Engineer: The target is a thiamine-binding protein domain-containing protein: MRLRVEFTTEPFDLDEAPPHALVAREVIEGAELDAVDVGPFGNTVEGGADSVLTAVDALLRKALDAGATRVSLQVNVIGEEEGG

The starting nanobody, numbered sequentially, is: QVQLQESGGGLVQAGGSLRLSCAVSGIISNLGRMYWYRQAPGKQRELVAIIFQSGLTNYADSAKGRFTISRDNTKNTVYLQMDNLKPEDTAVYYCNAYRRGVDYWGQGTQVTVSS

Modelled complex:
């Protein structure tokens, strides 16, 4: 099962990325994922379910720890993993 | 190759409503995140709203409760419904598409709210 997770961390900062956004970025860039798309105020990740859910657990814990007051996310099934 | 054209701006009295549109053309398969920003004279550009490919939305504090971002993927168009407009909302509004590290910007549409 392959997943896509789209998420934001708040509060937003227009001048520079806040600590919770930087920590979330580090988590998803360091994870074993098929695709990572970091944007100025939102992120998208794709991969196998175990890898994505592990990354989601870590980003939630670390972003909240770093001062996020809200993490908004949507999880979608985008297919199945092929053997390989 | 991706082109964005904003429309729907204009002059409106305080308390009124406007709906902005952002038409997307060019090589547009699977655009990802779309944004609305605004910039008032003498101020920095600020985020207004975000919509993701799968429909997740979020808003800056200044827009919450008054503005609604939406998209129609069949028309490749993103909208910003702005209700209960205030003079402080006067700005040039820009739509922005972001995918794979690349930003695409429209030229902006002026919104002017008079008292």
């Amino acid at each position: 099962m392959r997943l896509r997770v789209e998420f934001t961390t708040e509060p937003f900062d227009l001048d520079e990325a806040p600590p919770h956004a930087l920590v979330a970025r580090e988590v998803i860039e360091g994870a074993e994922l098929d695709a990572v798309d970091v944007g100025p105020f939102g992120n998208t990740v794709e991969g196998g379910a175990d890898s994505v859910l592990t990354a989601v657990d870590a980003l939630l814990r670390k972003a909240l720890d770093a001062g996020a007051t809200r993490v908004s996310l949507q999880v979608n099934v985008i297919g199945e993993e092929e053997g390989g | 190759q991706v082109q964005l054209q904003e429309s729907g701006g204009g002059l409106v009295q305080a308390g009124g409503s406007l709906r902005l549109s952002c038409a997307v053309s060019g090589i547009i398969s699977n655009l990802g995140r779309m944004y609305w920003y605004r910039q008032a004279p003498g101020k920095q550009r600020e985020l207004v709203a975000i919509i993701f490919q799968s429909g997740l939305t979020n808003y800056a504090d200044s827009a919450k409760g008054r503005f609604t971002i939406s998209r129609d993927n069949t028309k490749n168009t993103v909208y910003l419904q702005m209700d209960n407009l205030k003079p402080e909302d006067t700005a040039v509004y820009y739509c922005n598409a972001y995918r794979r590290g690349v930003d695409y910007w429209g030229q902006g549409t002026q919104v002017t709210v008079s008292s």

Analyst: All structures and binding outcomes here are computed predictions, not measurements.

Engineer: What do the nanobody changes S54R, Y98I and R100S do to binding?

Analyst: Decline, and the predicted drop is large. In the parent, S54 hydrogen-bonds to target E6 and Q74, Y98 rests against target G39 and P40, and the R100 backbone bonds to target D37. The variant has no reliable pose, so the cause is unclear. The starting design remains the parent.

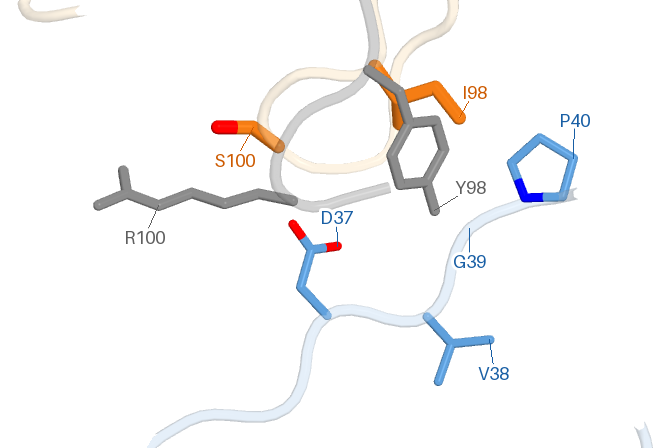
Y98I and R100S are overlaid on the parent's pose near target D37 to P40, with old side chains gray, new ones orange and target residues blue. Here and below, any dashes link polar atoms that lie close in one sampled model; the text counts only contacts that most of the models share.

Engineer: Do L56N, Y98R and R99E make it stick better?

Analyst: No, predicted binding is far worse. The parent's L56 lies against target E6, L73 and Q74, while R99 only grazes target D37. Polar replacements for L56 and Y98 may sacrifice packing, though the variant cannot be placed with confidence.

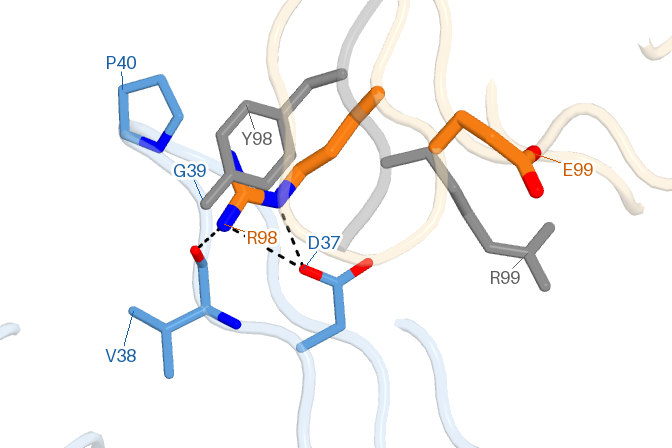
Y98R and R99E are shown beside target D37 to P40.

Engineer: How would you classify R33D, L56M and R100S?

Analyst: Strongly affinity-reducing, by prediction. R33, in CDR1, forms a salt bridge with target D37 and hydrogen-bonds to target T44 and the D37 and G42 backbones. Aspartate would bring a like charge toward D37, a plausible cause, but no dependable pose emerges to check it.

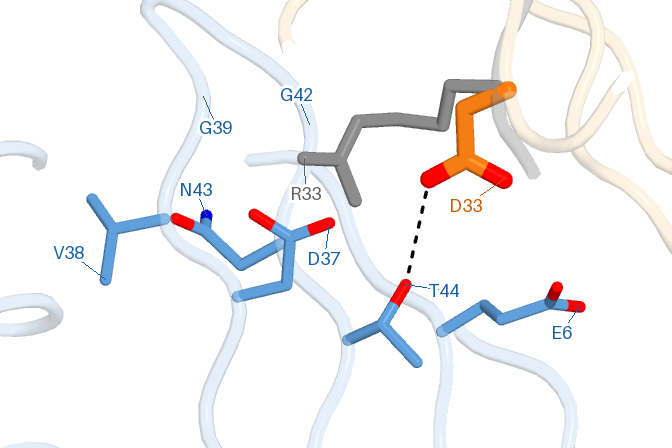
R33D is shown with target residues including D37, G42, N43 and T44.

Engineer: Are I50F, S54A and R99I harmful or helpful?

Analyst: Very harmful to the modelled complex. I50, in CDR2, sits against target F12 and F41, where another ring might crowd, and alanine removes the S54 hydroxyl that bonds to target E6. The pose is uncertain, and no single change can be blamed.

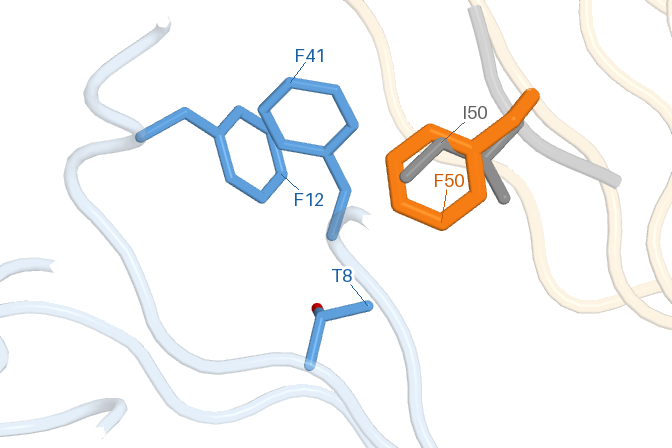
I50F is shown with target T8, F12 and F41.

Engineer: Briefly, what follows from I50L, Y98Q and R99Y?

Analyst: A predicted decline. L50 meets target T8 instead of F12 and F41, Q98 only brushes target G39 and P40, and Y99 finds no lasting contact. Poorer packing on the target's loops probably contributes.

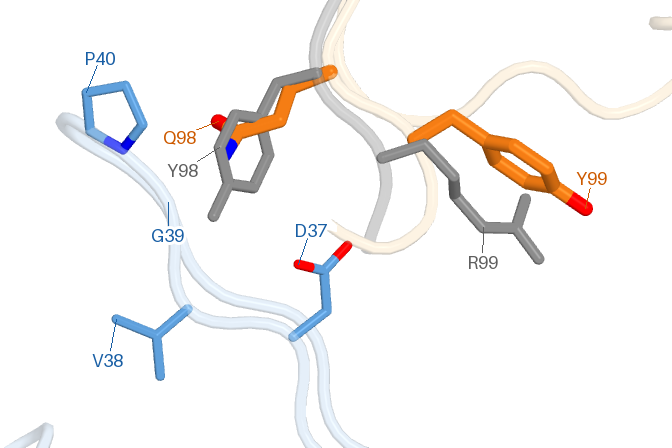
Y98Q and R99Y appear beside target D37 to P40.

Engineer: Does L56F alone improve binding?

Analyst: Yes, predicted binding improves greatly. This CDR2 residue keeps leucine's contacts with target E6, L73 and Q74 and adds S72. A broad, flat ring seems to cover these strands more fully. This variant becomes the parent.

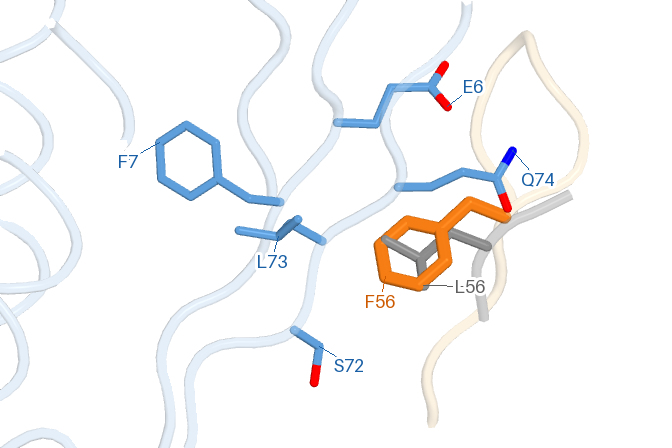
L56F is shown with target E6, F7 and S72 to Q74.

Engineer: Are F52Y, F56R and Y59D together enhancing, reducing or neutral?

Analyst: They sharply reduce predicted affinity. The parent's F52 covers target E6, T8 and G42, while Y59 skims target F12. Adding a hydroxyl at 52 and trading the ring at 56 for a flexible, charged chain could disrupt packing on the strands, but there is no trustworthy pose to inspect.

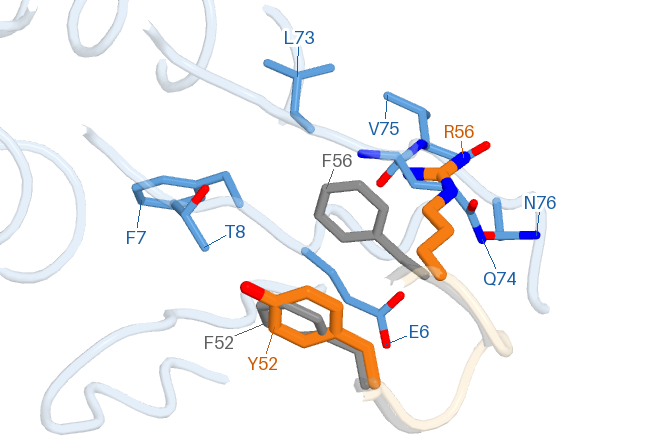
F52Y and F56R are overlaid on the parent's pose near target E6 to T8 and L73 to N76.

Engineer: Does Q53T help or harm the complex?

Analyst: It is predicted to harm it badly. The Q53 backbone in CDR2 hydrogen-bonds to target E6, which T53 hardly reaches. Binder Y37 also loses target F41, and S54 loses target R4. New contacts, including a salt bridge from binder D61 to target R70, do not compensate. Threonine branches next to the backbone and may distort the loop.

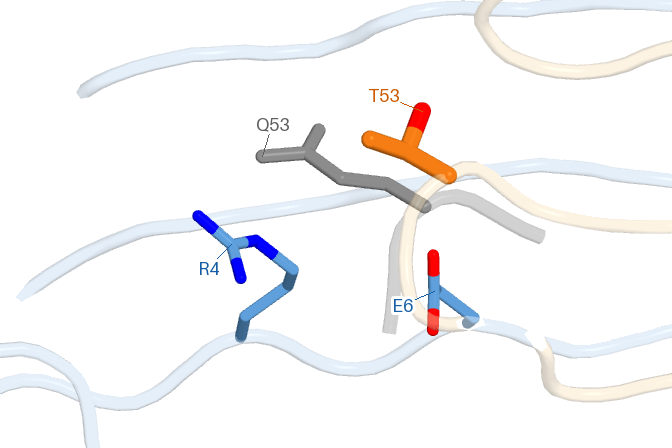
Q53T is shown with target R4 and E6.

Engineer: What is the short verdict on Y35K, N58G and Y59F?

Analyst: A steep computed decline. In the parent, Y35 leans on target P40, and N58 hydrogen-bonds to target T8 and E10. Losing the ring or the amide could matter, though the variant's placement is unresolved.

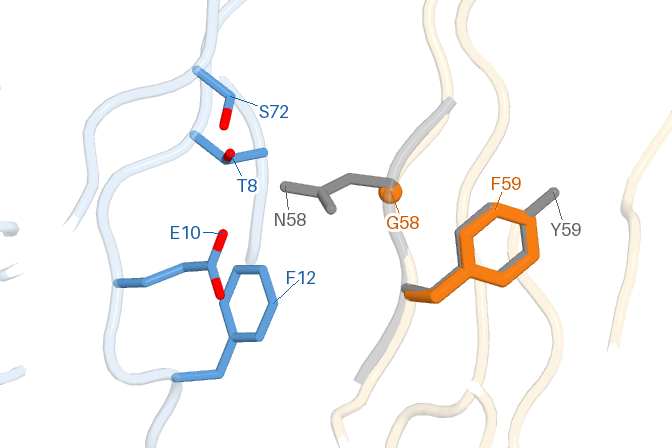
N58G and Y59F are overlaid on the parent's pose near target T8, E10, F12 and S72.

Engineer: Does the binder hold better with S29I, Y98W and R100F?

Analyst: Yes, predicted binding improves. In CDR3, W98 keeps tyrosine's packing against target G39 and P40 and adds hydrogen bonds to D37 and the V38 and G39 backbones. R100 has no stable contact in this parent, whereas F100 lies on target V36 and D37 and bonds to D37 through its backbone. Binder R33 also rearranges its contacts. Position 29 stays off the target, so the larger aromatic surface probably explains the gain, though no change is isolated. All three carry forward.

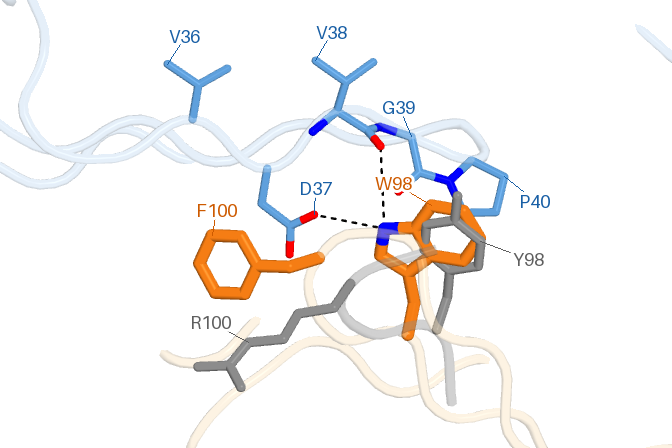
Y98W and R100F are shown along target V36 to P40.

Engineer: How does Q53T classify on this new parent?

Analyst: Again strongly affinity-reducing in the prediction. This time T53 keeps the backbone bond to target E6, so losing that bond cannot explain both rounds. Glutamine's packing against target R4 disappears, as does binder R33's bond to target G39. A subtle effect on loop shape is possible, but the contacts show no common cause.

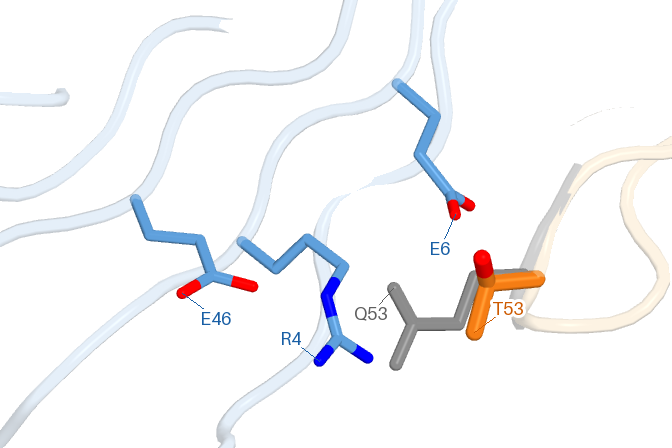
Q53T is shown with target R4, E6 and E46.

Engineer: Are Y35S, F56W and Y59E helpful or harmful?

Analyst: Very harmful, as modelled. W56 touches the same target residues as F56, but S35 loses tyrosine's packing and hydrogen bond at target P40, and E59 loses a faint contact with target F12. Binder R33 also gives up its bonds to the target's D37 and G39 backbones. That points toward Y35S without proving it.

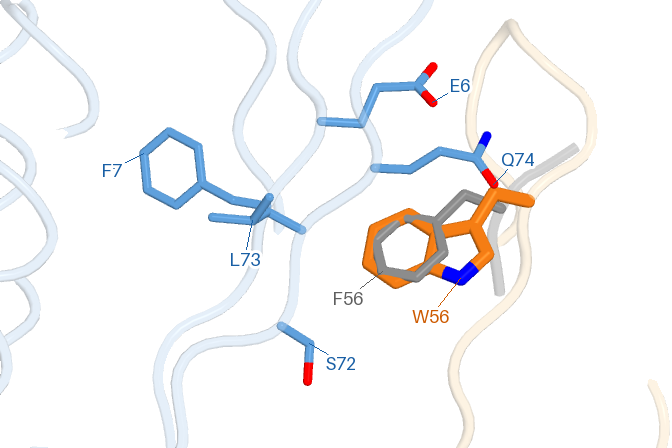
F56W is shown with target E6, F7 and S72 to Q74.

Engineer: Sum up the effect of I29S, F52M and F56L.

Analyst: A large predicted decline. The parent's I29 has no steady partner, but F52 and F56 both cover the strands around target E6. Methionine and leucine are still hydrophobic, which suggests that ring shape matters, although the variant has no convincing pose.

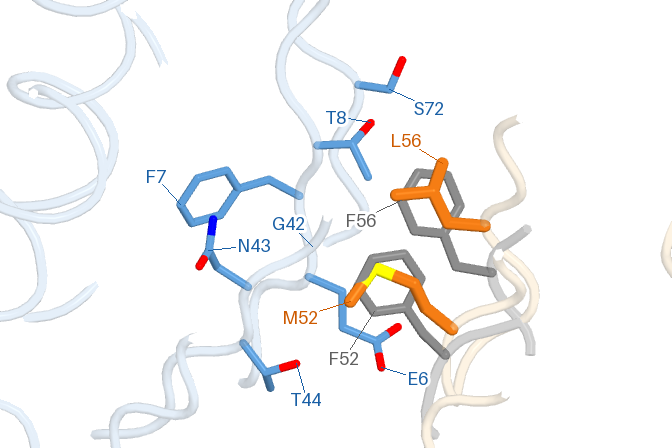
F56L and F52M appear with target residues including E6, T8, G42 and S72.

Engineer: Does Y35V by itself tighten binding?

Analyst: No, binding is expected to be far worse. Valine loses this CDR1 position's packing and hydrogen bond at target P40. As with the serine variant, binder R33 loses its bonds to the target's D37 and G39 backbones and its contact with N43. Tyrosine's reach seems both to grip the target's loop and to help position R33.

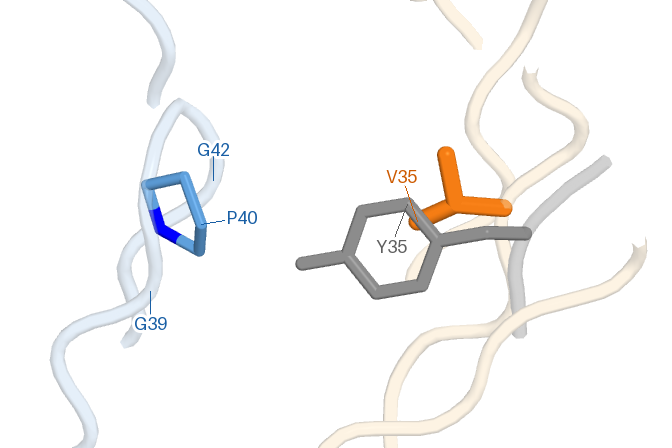
Y35V is shown with target G39, P40 and G42.

Engineer: Which class fits R33S, F56V and F100D?

Analyst: Affinity-reducing, by a wide predicted margin. The binder adopts a different pose: S33 bonds to target E26 and D100 to the target's G30 backbone, both leaving D37, while V56 has no consistent contact. Losing a salt bridge and two rings together probably undermines the original fit.

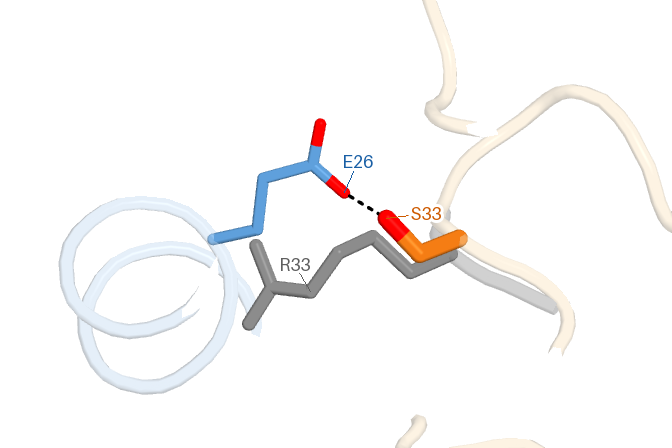
R33S is shown near target E26, with the parent laid onto the variant's pose.

Engineer: Do I28S, G32Y and T57A harm or help?

Analyst: They help, according to the prediction. None of these CDR1 and CDR2 positions steadily touches the target before or after, so direct contacts do not explain it. Elsewhere, binder R33 gains a bond to the target's G42 backbone, Y35 reaches target F41 and F100 reaches target A35, while Q53 loses target R4 and W98 its bond to target V38. The loops may settle differently. This variant becomes the parent.

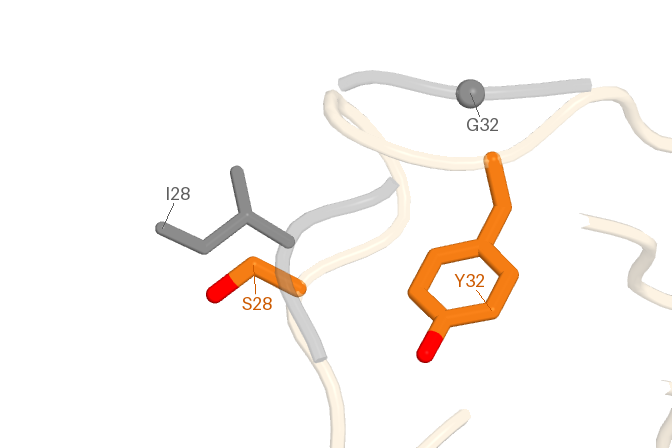
I28S and G32Y are shown with no target residue close enough to draw.

Engineer: In short, what comes of F52L, Y59G and R99K?

Analyst: A severe decline in predicted binding. The parent's F52 contacts target E6, F7, T8 and G42, whereas Y59 and R99 make only glancing contacts. Leucine may cover less surface, and glycine may loosen CDR2, but the pose is too uncertain to tell. The parent stays.

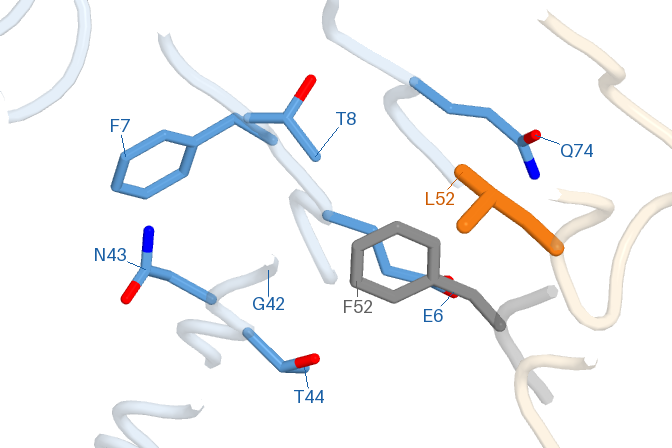
F52L is shown with target residues including E6, F7, T8 and G42.

Engineer: Which design is best overall?

Analyst: The one carrying I28S, S29I, G32Y, L56F, T57A, Y98W and R100F, predicted to bind far better than the start, with a confidently modelled interface: QVQLQESGGGLVQAGGSLRLSCAVSGISINLYRMYWYRQAPGKQRELVAIIFQSGFANYADSAKGRFTISRDNTKNTVYLQMDNLKPEDTAVYYCNAWRFGVDYWGQGTQVTVSS

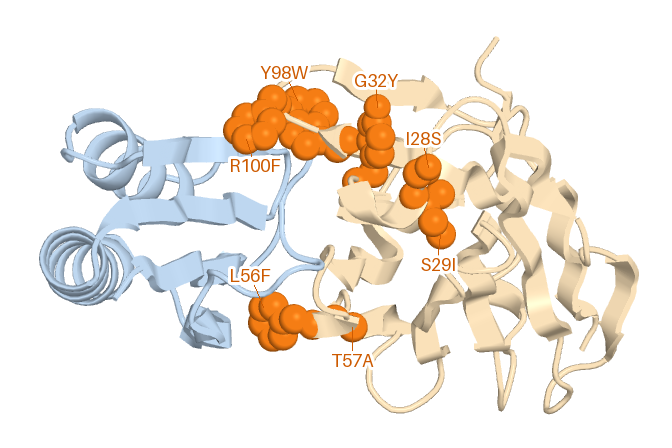
The whole final complex shows the target in pale blue and the binder in pale orange, with side chains that differ from the start as orange spheres.

Engineer: What does this target want from a binder?

Analyst: The predictions favor aromatic packing supported by polar anchors. The clearest evidence is for phenylalanine at binder 56, over target E6 and S72 to Q74, and tyrosine at 35, against target P40 and F41. Grouped changes also support F52 on target E6 to T8, I50 on target F12 and F41, and W98 and F100 along target A35 to P40. Framework Y37 and L47 add packing at target F41, though neither is varied.

The favored polar residues are R33, pairing with target D37, S54, bonding to target E6 and Q74, and N58, bonding to target T8 and E10. The predictions argue against replacing Q53 with threonine or Y35 with valine and, less directly, against an acid at 33 or a nonaromatic side chain at 52, 56 or 98.